Q: What surface of the target does this binder cover?

A: The target is a bacterial DUF4397 domain-containing protein. The binder, a nanobody, lies across strands and neighbouring loops that offer hydrophobic side chains, exposed backbone and an acidic patch. Every structure and outcome here is a computed view of that interface, not a laboratory measurement.

Q: The target sequence is: MKKWMKIMMLAVLPAMVLTSCDDDDDDMTVIENANVLVVHASPDAPGVDLLVDDEKVNSAALTYPNNTGYLEVPAGRRNIKVNAAGTNTSVINANLDLERNMNYSVFAINTLSNIEPLVLMDDLSAPASGNAHVRFVHLSPDAPAVDIAVTGGPVLFSSSEFKDATPFTPVPTGSYDLEVRLAGTETVVLAVPNVQLASGRIYTVFARGFVSPPADNTNSLGAEIITNR

The starting nanobody is: QVQLQESGGGLVQPGGSLRLSCAASGFSISEYLMSWVRQAPGEGREWVSYILPDDGSTRYARSVKGRFTIARDNVKNTLYLLMDSLKSDDTAVYYCARLDPLPGRGGLETHWGQGTQVTVSS

Predicted complex (target, then binder):
């Protein structure tokens, strides 16, 4: 069986800053926004603060495995820092080129000692009637490659390794019992029951946590579901 | 009592080859999902390969496919990792593991060996 095409698209697009021309008074720079969803997917990292160009944009610390929802961020080249909450210690410090009117997901991933960003461009085009859009992202740092399947049914996404992300894929609306299998086998390593996929909605499903958690860490292998739209 | 003992690691030049062995006792390796896992200094664990019970079908991480071969000898109850075309990125402690999928709840219960060091340097 041919693998599903796994495309990890690192879409780094040129930054665009819109500058209005001066014609009477003070010059004003018109900056349109991008939308950025930030996800804490680092299973041994503390809660974090999020800074865009050194300005904190979260009110409460972002804790594993939560997300911010889409935040409006000025388009262009932006510095994104992820700091241990309540400190000036950056665990991630990255410059991103954000296109106006584009949607991004930024995951803080891996173990704390190897923490890194994974940046995805989010195609939020509306699903056709009767479908949802679903993508899978493998963010369990010590898990092998996996397939995502309907229990007793077809494989939806195949051969995902750590840091892989699939495209958003149409899936008929409904209630699904999903399972995570060792890639290319019938061996189930995680059951994800009762997943509700509503018509017109867009979802990110990600695997997260440790297959073998270190001592005193309870963040074992599991799945999260984000409603992107 | 499940016991796994790795051997065969060492220092090797880039492009070289090694064979790792994992002697198992307390169970028959043909009946269980067996694997190799590696951990580079300061890194998390990375799955390298696994071999299915019974028919012996094999799977490999993309980073090693075409270079590494997992094999088992059911008579000696020994798991092997044949490593070819070694790169500096392959430097790690290599662990033999038995994977026991947890029914119903998901997850893997893993029985680990003590590991054997592989160092690839010029």
């Amino acid at each position: 069986m041919k693998k599903w095409m796994k495309i990890m698209m690192l879409a780094v697009l040129p930054a665009m800053v819109l500058t209005s021309c001066d014609d009477d008074d003070d010059d004003m720079t018109v900056i349109e926004n991008a939308n950025v969803l930030v996800v804490h997917a680092s299973p041994d990292a503390p809660g974090v603060d999020l800074l865009v160009d050194d300005e904190k944009v979260n009110s409460a610390a972002l804790t594993y495995p939560n997300n911010t929802g889409y935040l409006e961020v000025p388009a262009g080249r932006r510095n994104i820092k992820v700091n241990a909450a309540g400190t000036n210690t950056s665990v991630i410090n990255a410059n991103l080129d954000l296109e106006r009117n584009m949607n991004y997901s930024v995951f803080a991933i891996n173990t704390l000692s190897n923490i890194e960003p994974l940046v995805l461009m989010d195609d939020l085009s509306a699903p056709a009637s009767g479908n949802a859009h679903v993508r899978f992202v493998h963010l369990s740092p010590d898990a092998p490659a996996v397939d995502i399947a309907v229990t007793g049914g077809p494989v939806l996404f195949s051969s995902s390794e750590f840091k892989d992300a699939t495209p958003f894929t149409p899936v008929p609306t409904g209630s699904y019992d999903l399972e995570v299998r060792l890639a290319g086998t019938e061996t189930v390593v995680l059951a994800v029951p009762n997943v509700q996929l509503a018509s017109g909605r867009i979802y990110t499903v990600f695997a997260r946590g440790f297959v073998s958690p270190p001592a005193d860490n309870t963040n074992s292998l599991g799945a999260e579901i984000i409603t992107n739209r | 009592q499940v016991q796994l003992q790795e051997s065969g690691g060492g220092l090797v030049q880039p492009g070289g080859s090694l064979r790792l062995s994992c002697a198992a006792s307390g169970f028959s390796i043909s009946e269980y999902l067996m694997s190799w896992v590696r951990q580079a200094p300061g890194e998390g664990r990375e799955w390298v390969s696994y071999i299915l019970p019974d028919d012996g079908s094999t799977r490999y991480a993309r980073s090693v496919k075409g270079r590494f071969t997992i094999a088992r000898d059911n008579v000696k109850n020994t798991l092997y990792l044949l490593m070819d075309s070694l790169k500096s990125d392959d430097t790690a402690v290599y662990y033999c593991a038995r994977l026991d999928p947890l029914p119903g709840r998901g997850g893997l219960e893993t029985h680990w060996g003590q590991g054997t060091q592989v160092t690839v340097s010029s």

How do they meet?

A: With each chain numbered sequentially, the binder's CDR1 and CDR2 loops cover target Leu182 to Thr185, while CDR3 reaches target Thr187, Val189 and Val211. In the binder's framework, Trp47 rests on target Pro144, and Arg62 forms salt bridges with target Glu161 and Asp164.

Q: Binder Arg59 hydrogen-bonds to the backbone of target Gly184, and Arg105 grazes target Leu190. Suppose R59Q/R105G is introduced. What happens to binding?

A: It likely improves greatly, and this mutant becomes the working design. Gln59 makes only light contact, but Gly105 gains a backbone hydrogen bond with target Ala191. Binder Thr110 now bonds to target Ser212, and Trp47 trades a bond to target Asp142 for packing against Ala145. Glycine may let CDR3 settle along the target strand, though neither swap is tested alone.

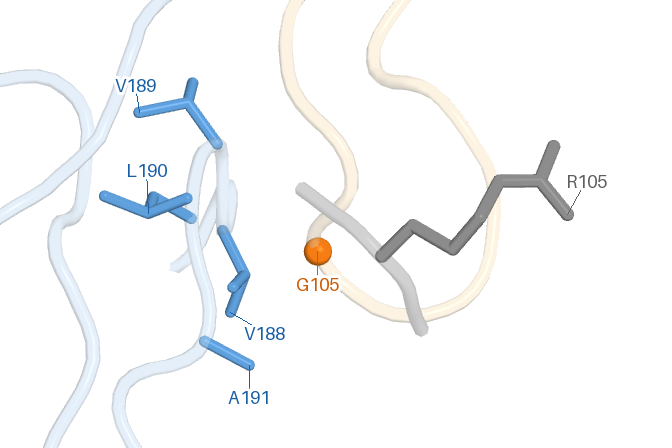
R105G beside target Val188 to Ala191, with the old side chain gray, the new one orange and target residues blue. Only one of the repeated predictions is pictured each time, with dashes for its possible hydrogen bonds; some don't hold up in repeat predictions, and the text doesn't count them.

Q: Binder Ser30 and Pro103 have no lasting target contact, and Gly106 brushes target Val189. Does S30D/P103R/G106S damage binding?

A: It does; predicted binding suffers. Asp30 and Arg103 find no partner, and Ser106 only skims target Val189 and Leu190. The contacts don't explain the loss.

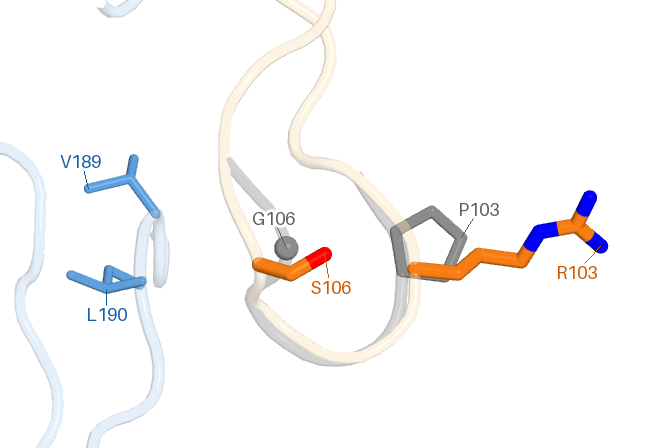
G106S and P103R, with target Val189 and Leu190.

Q: Binder Tyr50 lies against target Pro144, Leu182 and Thr185 and bonds to the Ala183 backbone. Leu108 covers target Val189 and Val211, and Thr110 bonds to target Ser212. Is Y50A/L108M/T110N tighter, looser or the same?

A: Much looser, by prediction, with no reliable bound arrangement. Disturbing CDR2 and CDR3 contacts together probably removes too much support.

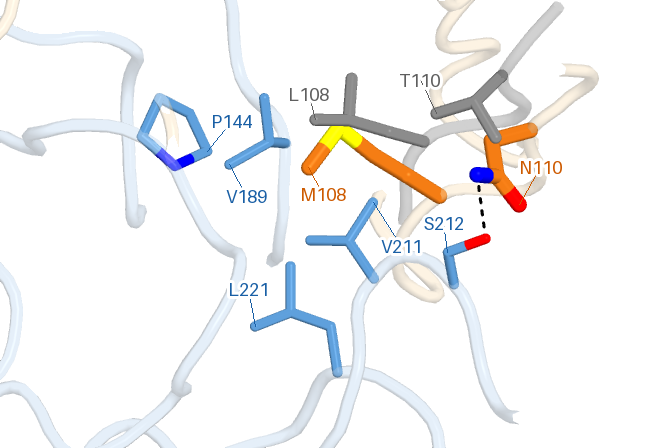
L108M and T110N near target Val189, Val211 and Ser212.

Q: Could Y50N/G105I/G106A cost the binder some grip? It alters that same tyrosine and the glycines beside target Ala191 and Val189.

A: Yes, the modelled grip loosens sharply, and the binder's placement becomes uncertain. Asparagine offers less hydrophobic surface, and branched isoleucine may strain CDR3, but their effects can't be separated.

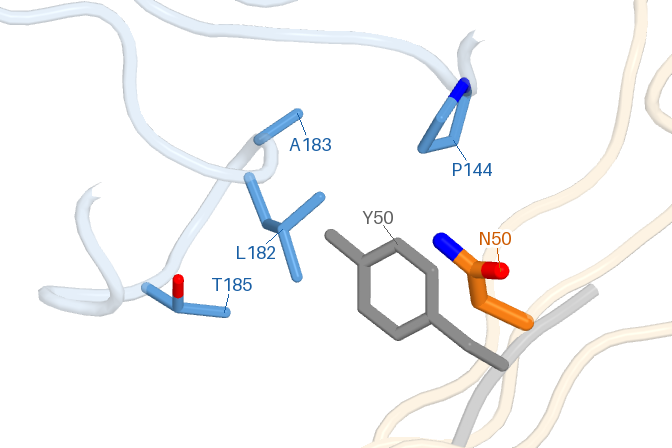
Y50N among target Pro144, Leu182, Ala183 and Thr185.

Q: Does G106N alone, at the glycine brushing target Val189, bring stronger binding than the working design's?

A: No; predicted binding roughly matches it, so the swap isn't kept. Asn106 touches Val189 just as lightly, suggesting room for this side chain but little for it to do.

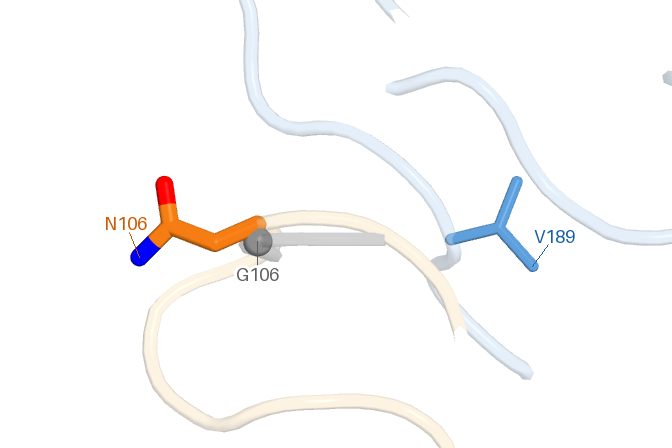
G106N beside target Val189.

Q: Binder Gly105 pairs with the backbone of target Ala191. How does G105Y change affinity?

A: It probably lowers it a great deal. Tyr105 keeps the backbone bond, but binder Pro101 loses its packing against target Thr187. A bulky residue here may shift the rest of the loop even while the local bond survives.

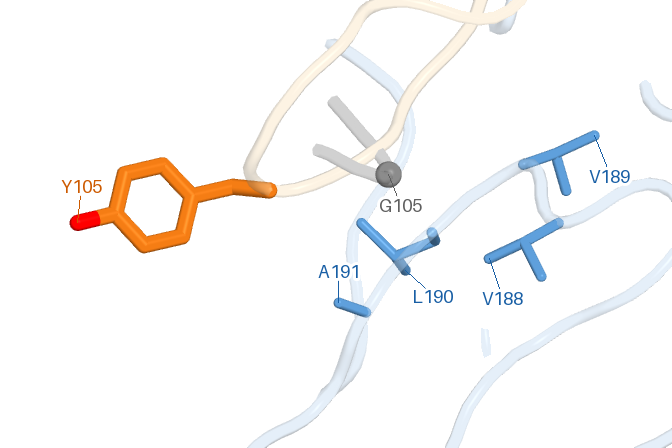
G105Y alongside target Val188 to Ala191.

Q: Binder Leu33 rests against target Leu182. Suppose L33S/G106L replaces it and the glycine near target Val189. What follows?

A: Binding probably weakens. Ser33 scarcely reaches Leu182, and Leu106 adds no real packing. The lost hydrophobic contact at 33 is a plausible cause, though it isn't isolated.

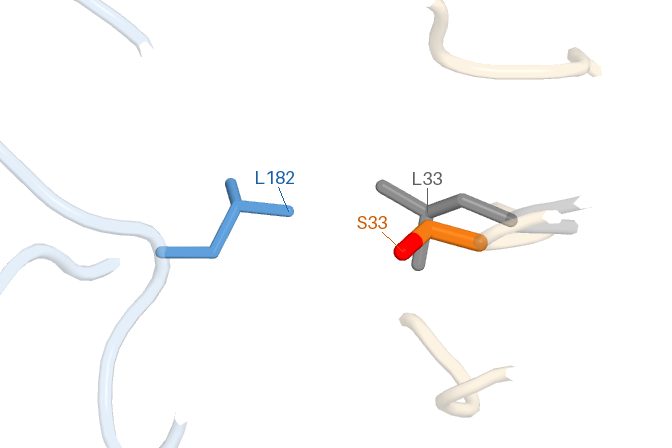
L33S next to target Leu182.

Q: Binder Gly107 bonds backbone to backbone with target Val189, which Gly106 only brushes. Does G106W/G107F harm binding?

A: It does, severely, in the prediction. No dependable bound position emerges. Two large rings may stop this flexible stretch from lying close to the strand.

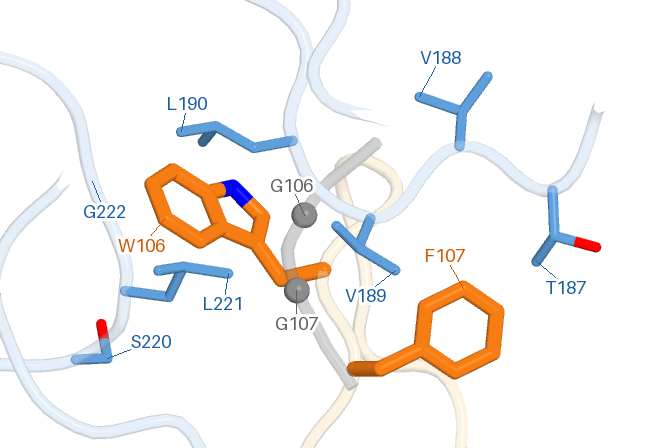
G107F and G106W near target Thr187 to Leu190 and Ser220 to Gly222.

Q: What is the verdict on G106S/G107L, at those same glycines: tighter, looser or the same?

A: Far looser is the expectation, again without a clear docking position. Since 106 accepts asparagine, suspicion falls on 107, where backbone pairing may need glycine's small size or flexibility. Ser106 could still contribute.

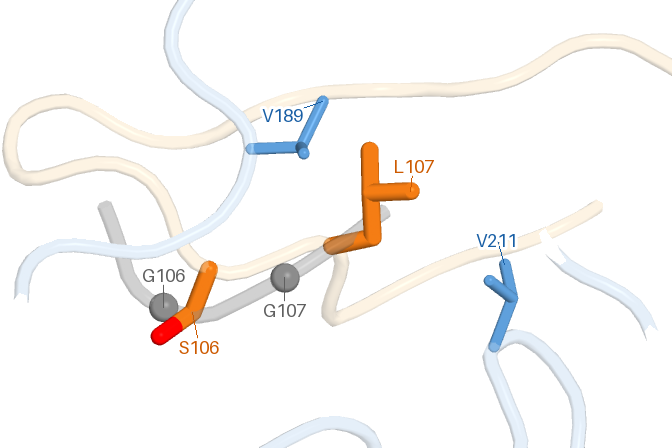
G107L and G106S, with target Val189 and Val211.

Q: Binder Pro101 sits against target Thr187. Could P101L/G106I, which also replaces the glycine by target Val189, loosen the hold?

A: Yes, the predicted hold is much weaker. Leu101 still meets Thr187, and Ile106 grazes target Val189, Leu190 and Leu221, so contacts give no clear reason. Losing proline's rigidity and glycine's freedom may reshape the loop.

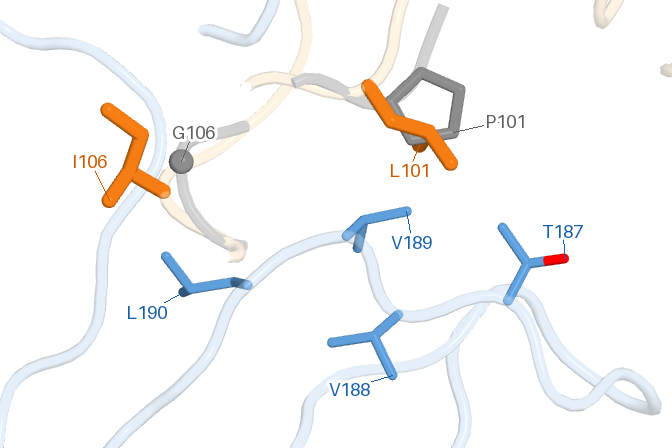
P101L and G106I along target Thr187 to Leu190.

Q: Binder Tyr50 covers target Pro144 and Leu182, and Leu108 covers target Val189 and Val211. Does Y50L/L108N bind more strongly than the working design?

A: No, computed binding weakens greatly, leaving no trustworthy complex. Polar asparagine seems a poor partner for the valines, and leucine can't make tyrosine's hydrogen bond; either may matter.

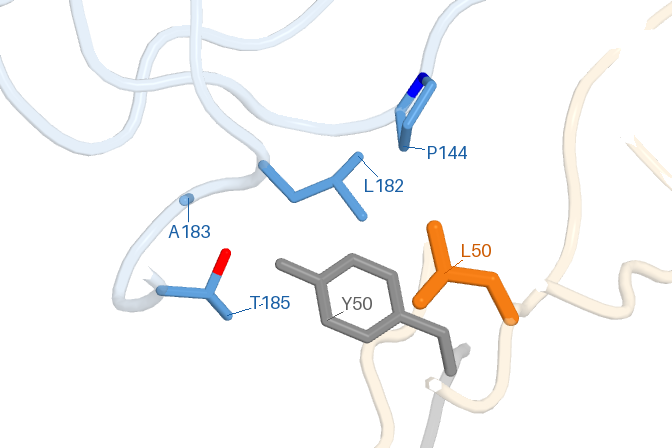
Y50L facing target Pro144, Leu182, Ala183 and Thr185.

Q: How does Y50R/G107L change affinity, replacing that tyrosine and the glycine paired with target Val189?

A: It probably lowers it steeply, and the binder has no well-defined placement. The mutant may put a charge against a largely hydrophobic patch while crowding the CDR3 backbone.

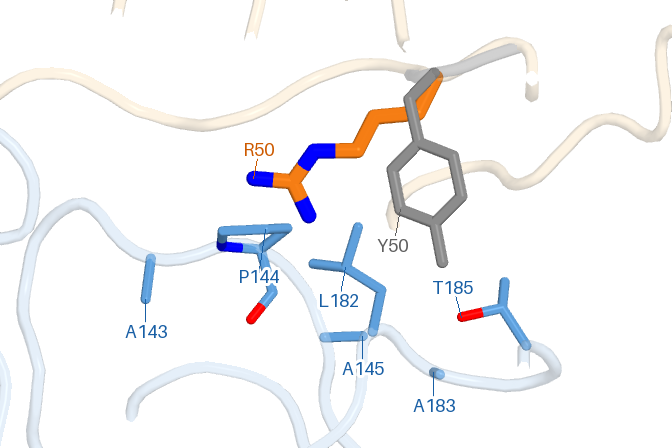
Y50R laid onto the earlier design's pose, near target Pro144, Leu182, Ala183 and Thr185.

Q: Binder Gln59 lightly touches target Ala183 and Gly184, while Leu108 lies on the two target valines. Suppose Q59Y/L108M goes in. What happens?

A: Probably little change in binding, and the working design stays. Tyr59 bonds to the Gly184 backbone and presses against Gly184 and Thr185 of the target. Met108 covers the same valines, apparently a reasonable hydrophobic substitute, although opposing effects could cancel.

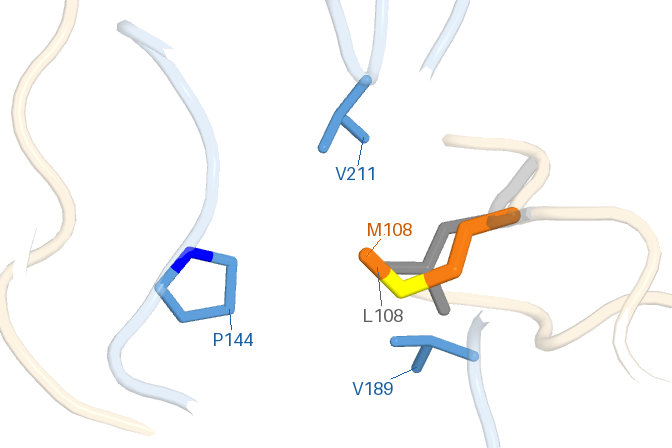
L108M by target Pro144, Val189 and Val211.

Q: Binder Leu52 leans on target Thr185, and Gly106 skims target Val189. Does L52Y/G106E damage binding?

A: It does; modelled binding suffers badly. Yet Tyr52 keeps the Thr185 contact and adds a bond to the target's Ala183 backbone, while Glu106 remains peripheral. The contacts don't account for this; bulk at 52 or charge at 106 might.

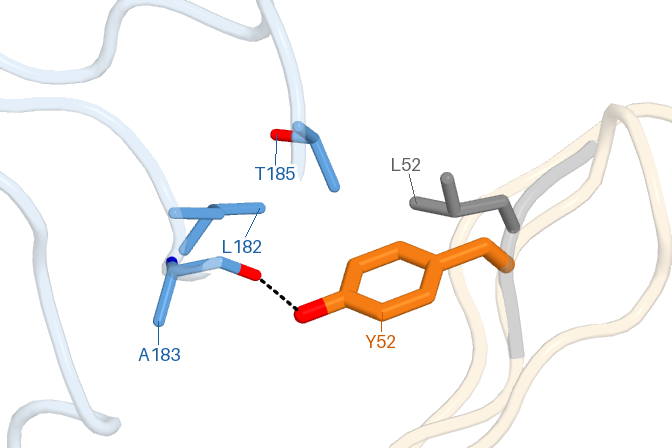
L52Y beside target Leu182, Ala183 and Thr185.

Q: And L52T alone, at that leucine on target Thr185: tighter, looser or the same?

A: Tighter, by prediction, and it joins the working design. Thr52 hardly touches Thr185, so added contact isn't the explanation. A smaller, more polar residue may let CDR2 sit more comfortably against this target loop.

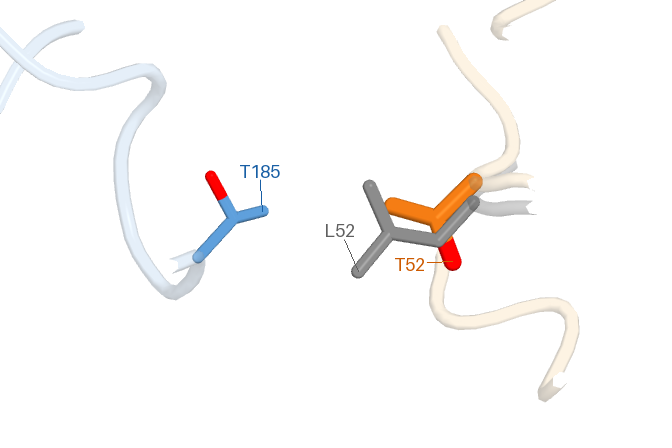
L52T next to target Thr185.

Q: Binder Tyr50 now meets target Pro144, Leu182 and the Ala183 backbone, while Ser30 still has no steady partner. Could S30D/Y50V cost some grip?

A: No, the predicted grip tightens, and both swaps carry forward. Asp30 makes no lasting contact, Val50 keeps only the Leu182 packing, and binder Leu33 and Pro101 ease off target Leu182 and Thr187. The contacts leave the gain unexplained, but tyrosine appears dispensable in this setting.

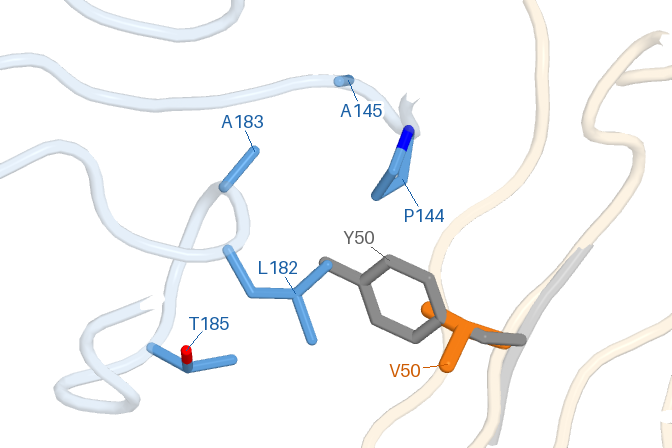
Y50V among target Pro144, Ala145, Leu182, Ala183 and Thr185.

Q: Binder Leu33 now grazes target Leu182 and Thr187, Val50 rests on Leu182, and Gln59 bonds to the target's Ala183 backbone. Does L33F/V50Y/Q59R bring stronger binding?

A: Yes, stronger binding is predicted, and this becomes the working design. Phe33 spans target Leu182, Thr185 and Thr187. Tyr50 regains target Pro144 and the Ala183 bond, Arg59 both bonds to and lies against Ala183, and Pro101 returns to Thr187. The larger side chains may fill this surface better together, though none can be credited alone.

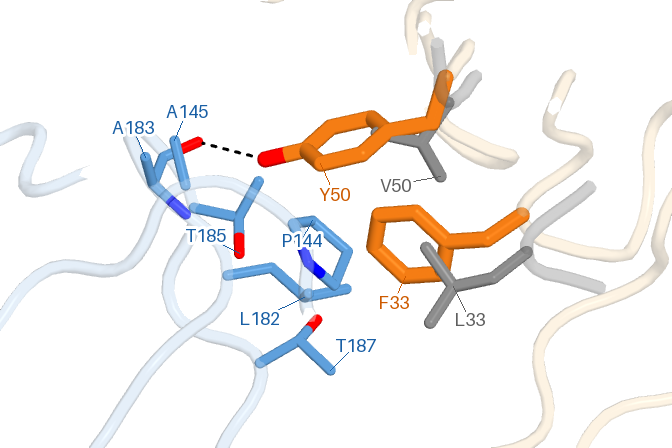
V50Y and L33F, with target Pro144, Leu182, Ala183, Thr185 and Thr187.

Q: Which design comes out best overall?

A: That last mutant, which has a confidently modelled interface and is predicted to bind far better than the start. Its net swaps are S30D/L33F/L52T/R105G, since positions 50 and 59 return to their starting residues.

Its sequence is: QVQLQESGGGLVQPGGSLRLSCAASGFSIDEYFMSWVRQAPGEGREWVSYITPDDGSTRYARSVKGRFTIARDNVKNTLYLLMDSLKSDDTAVYYCARLDPLPGGGGLETHWGQGTQVTVSS

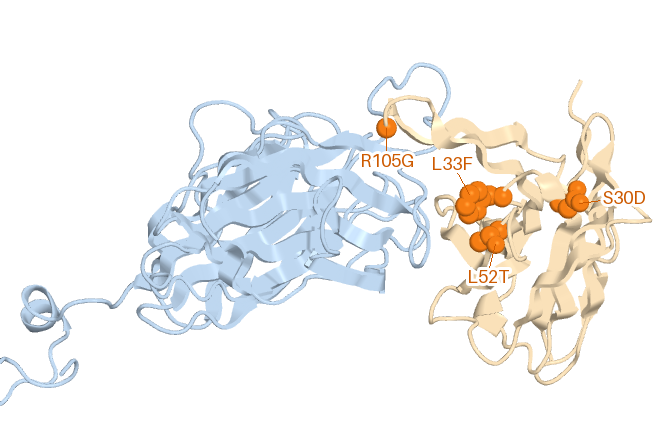
The whole final complex, with the target pale blue, the binder pale orange and side chains that differ from the start as orange spheres.

Q: What does this target want from a binder?

A: The predictions favor a CDR3 whose Gly105 and Gly107 pair with the backbone of target Ala191 and Val189. Around them, Pro101 meets target Thr187, a hydrophobic residue at 108 covers target Val189 and Val211, and Thr110 bonds to target Ser212. Over target Leu182 they favor hydrophobic side chains at binder 33 and 50, best seen as phenylalanine and tyrosine alongside Arg59 and a small Thr52. Framework Trp47 and Arg62 cover target Pro144 and the acidic patch, though neither is varied.

They disfavor bulk at binder 105 and, judging from combined swaps, large residues at 107, serine at 33, and asparagine at 50 or 108. No mutant with a side chain at 106 improves predicted binding, and an extra hydrogen bond is not by itself a sign of a better fit.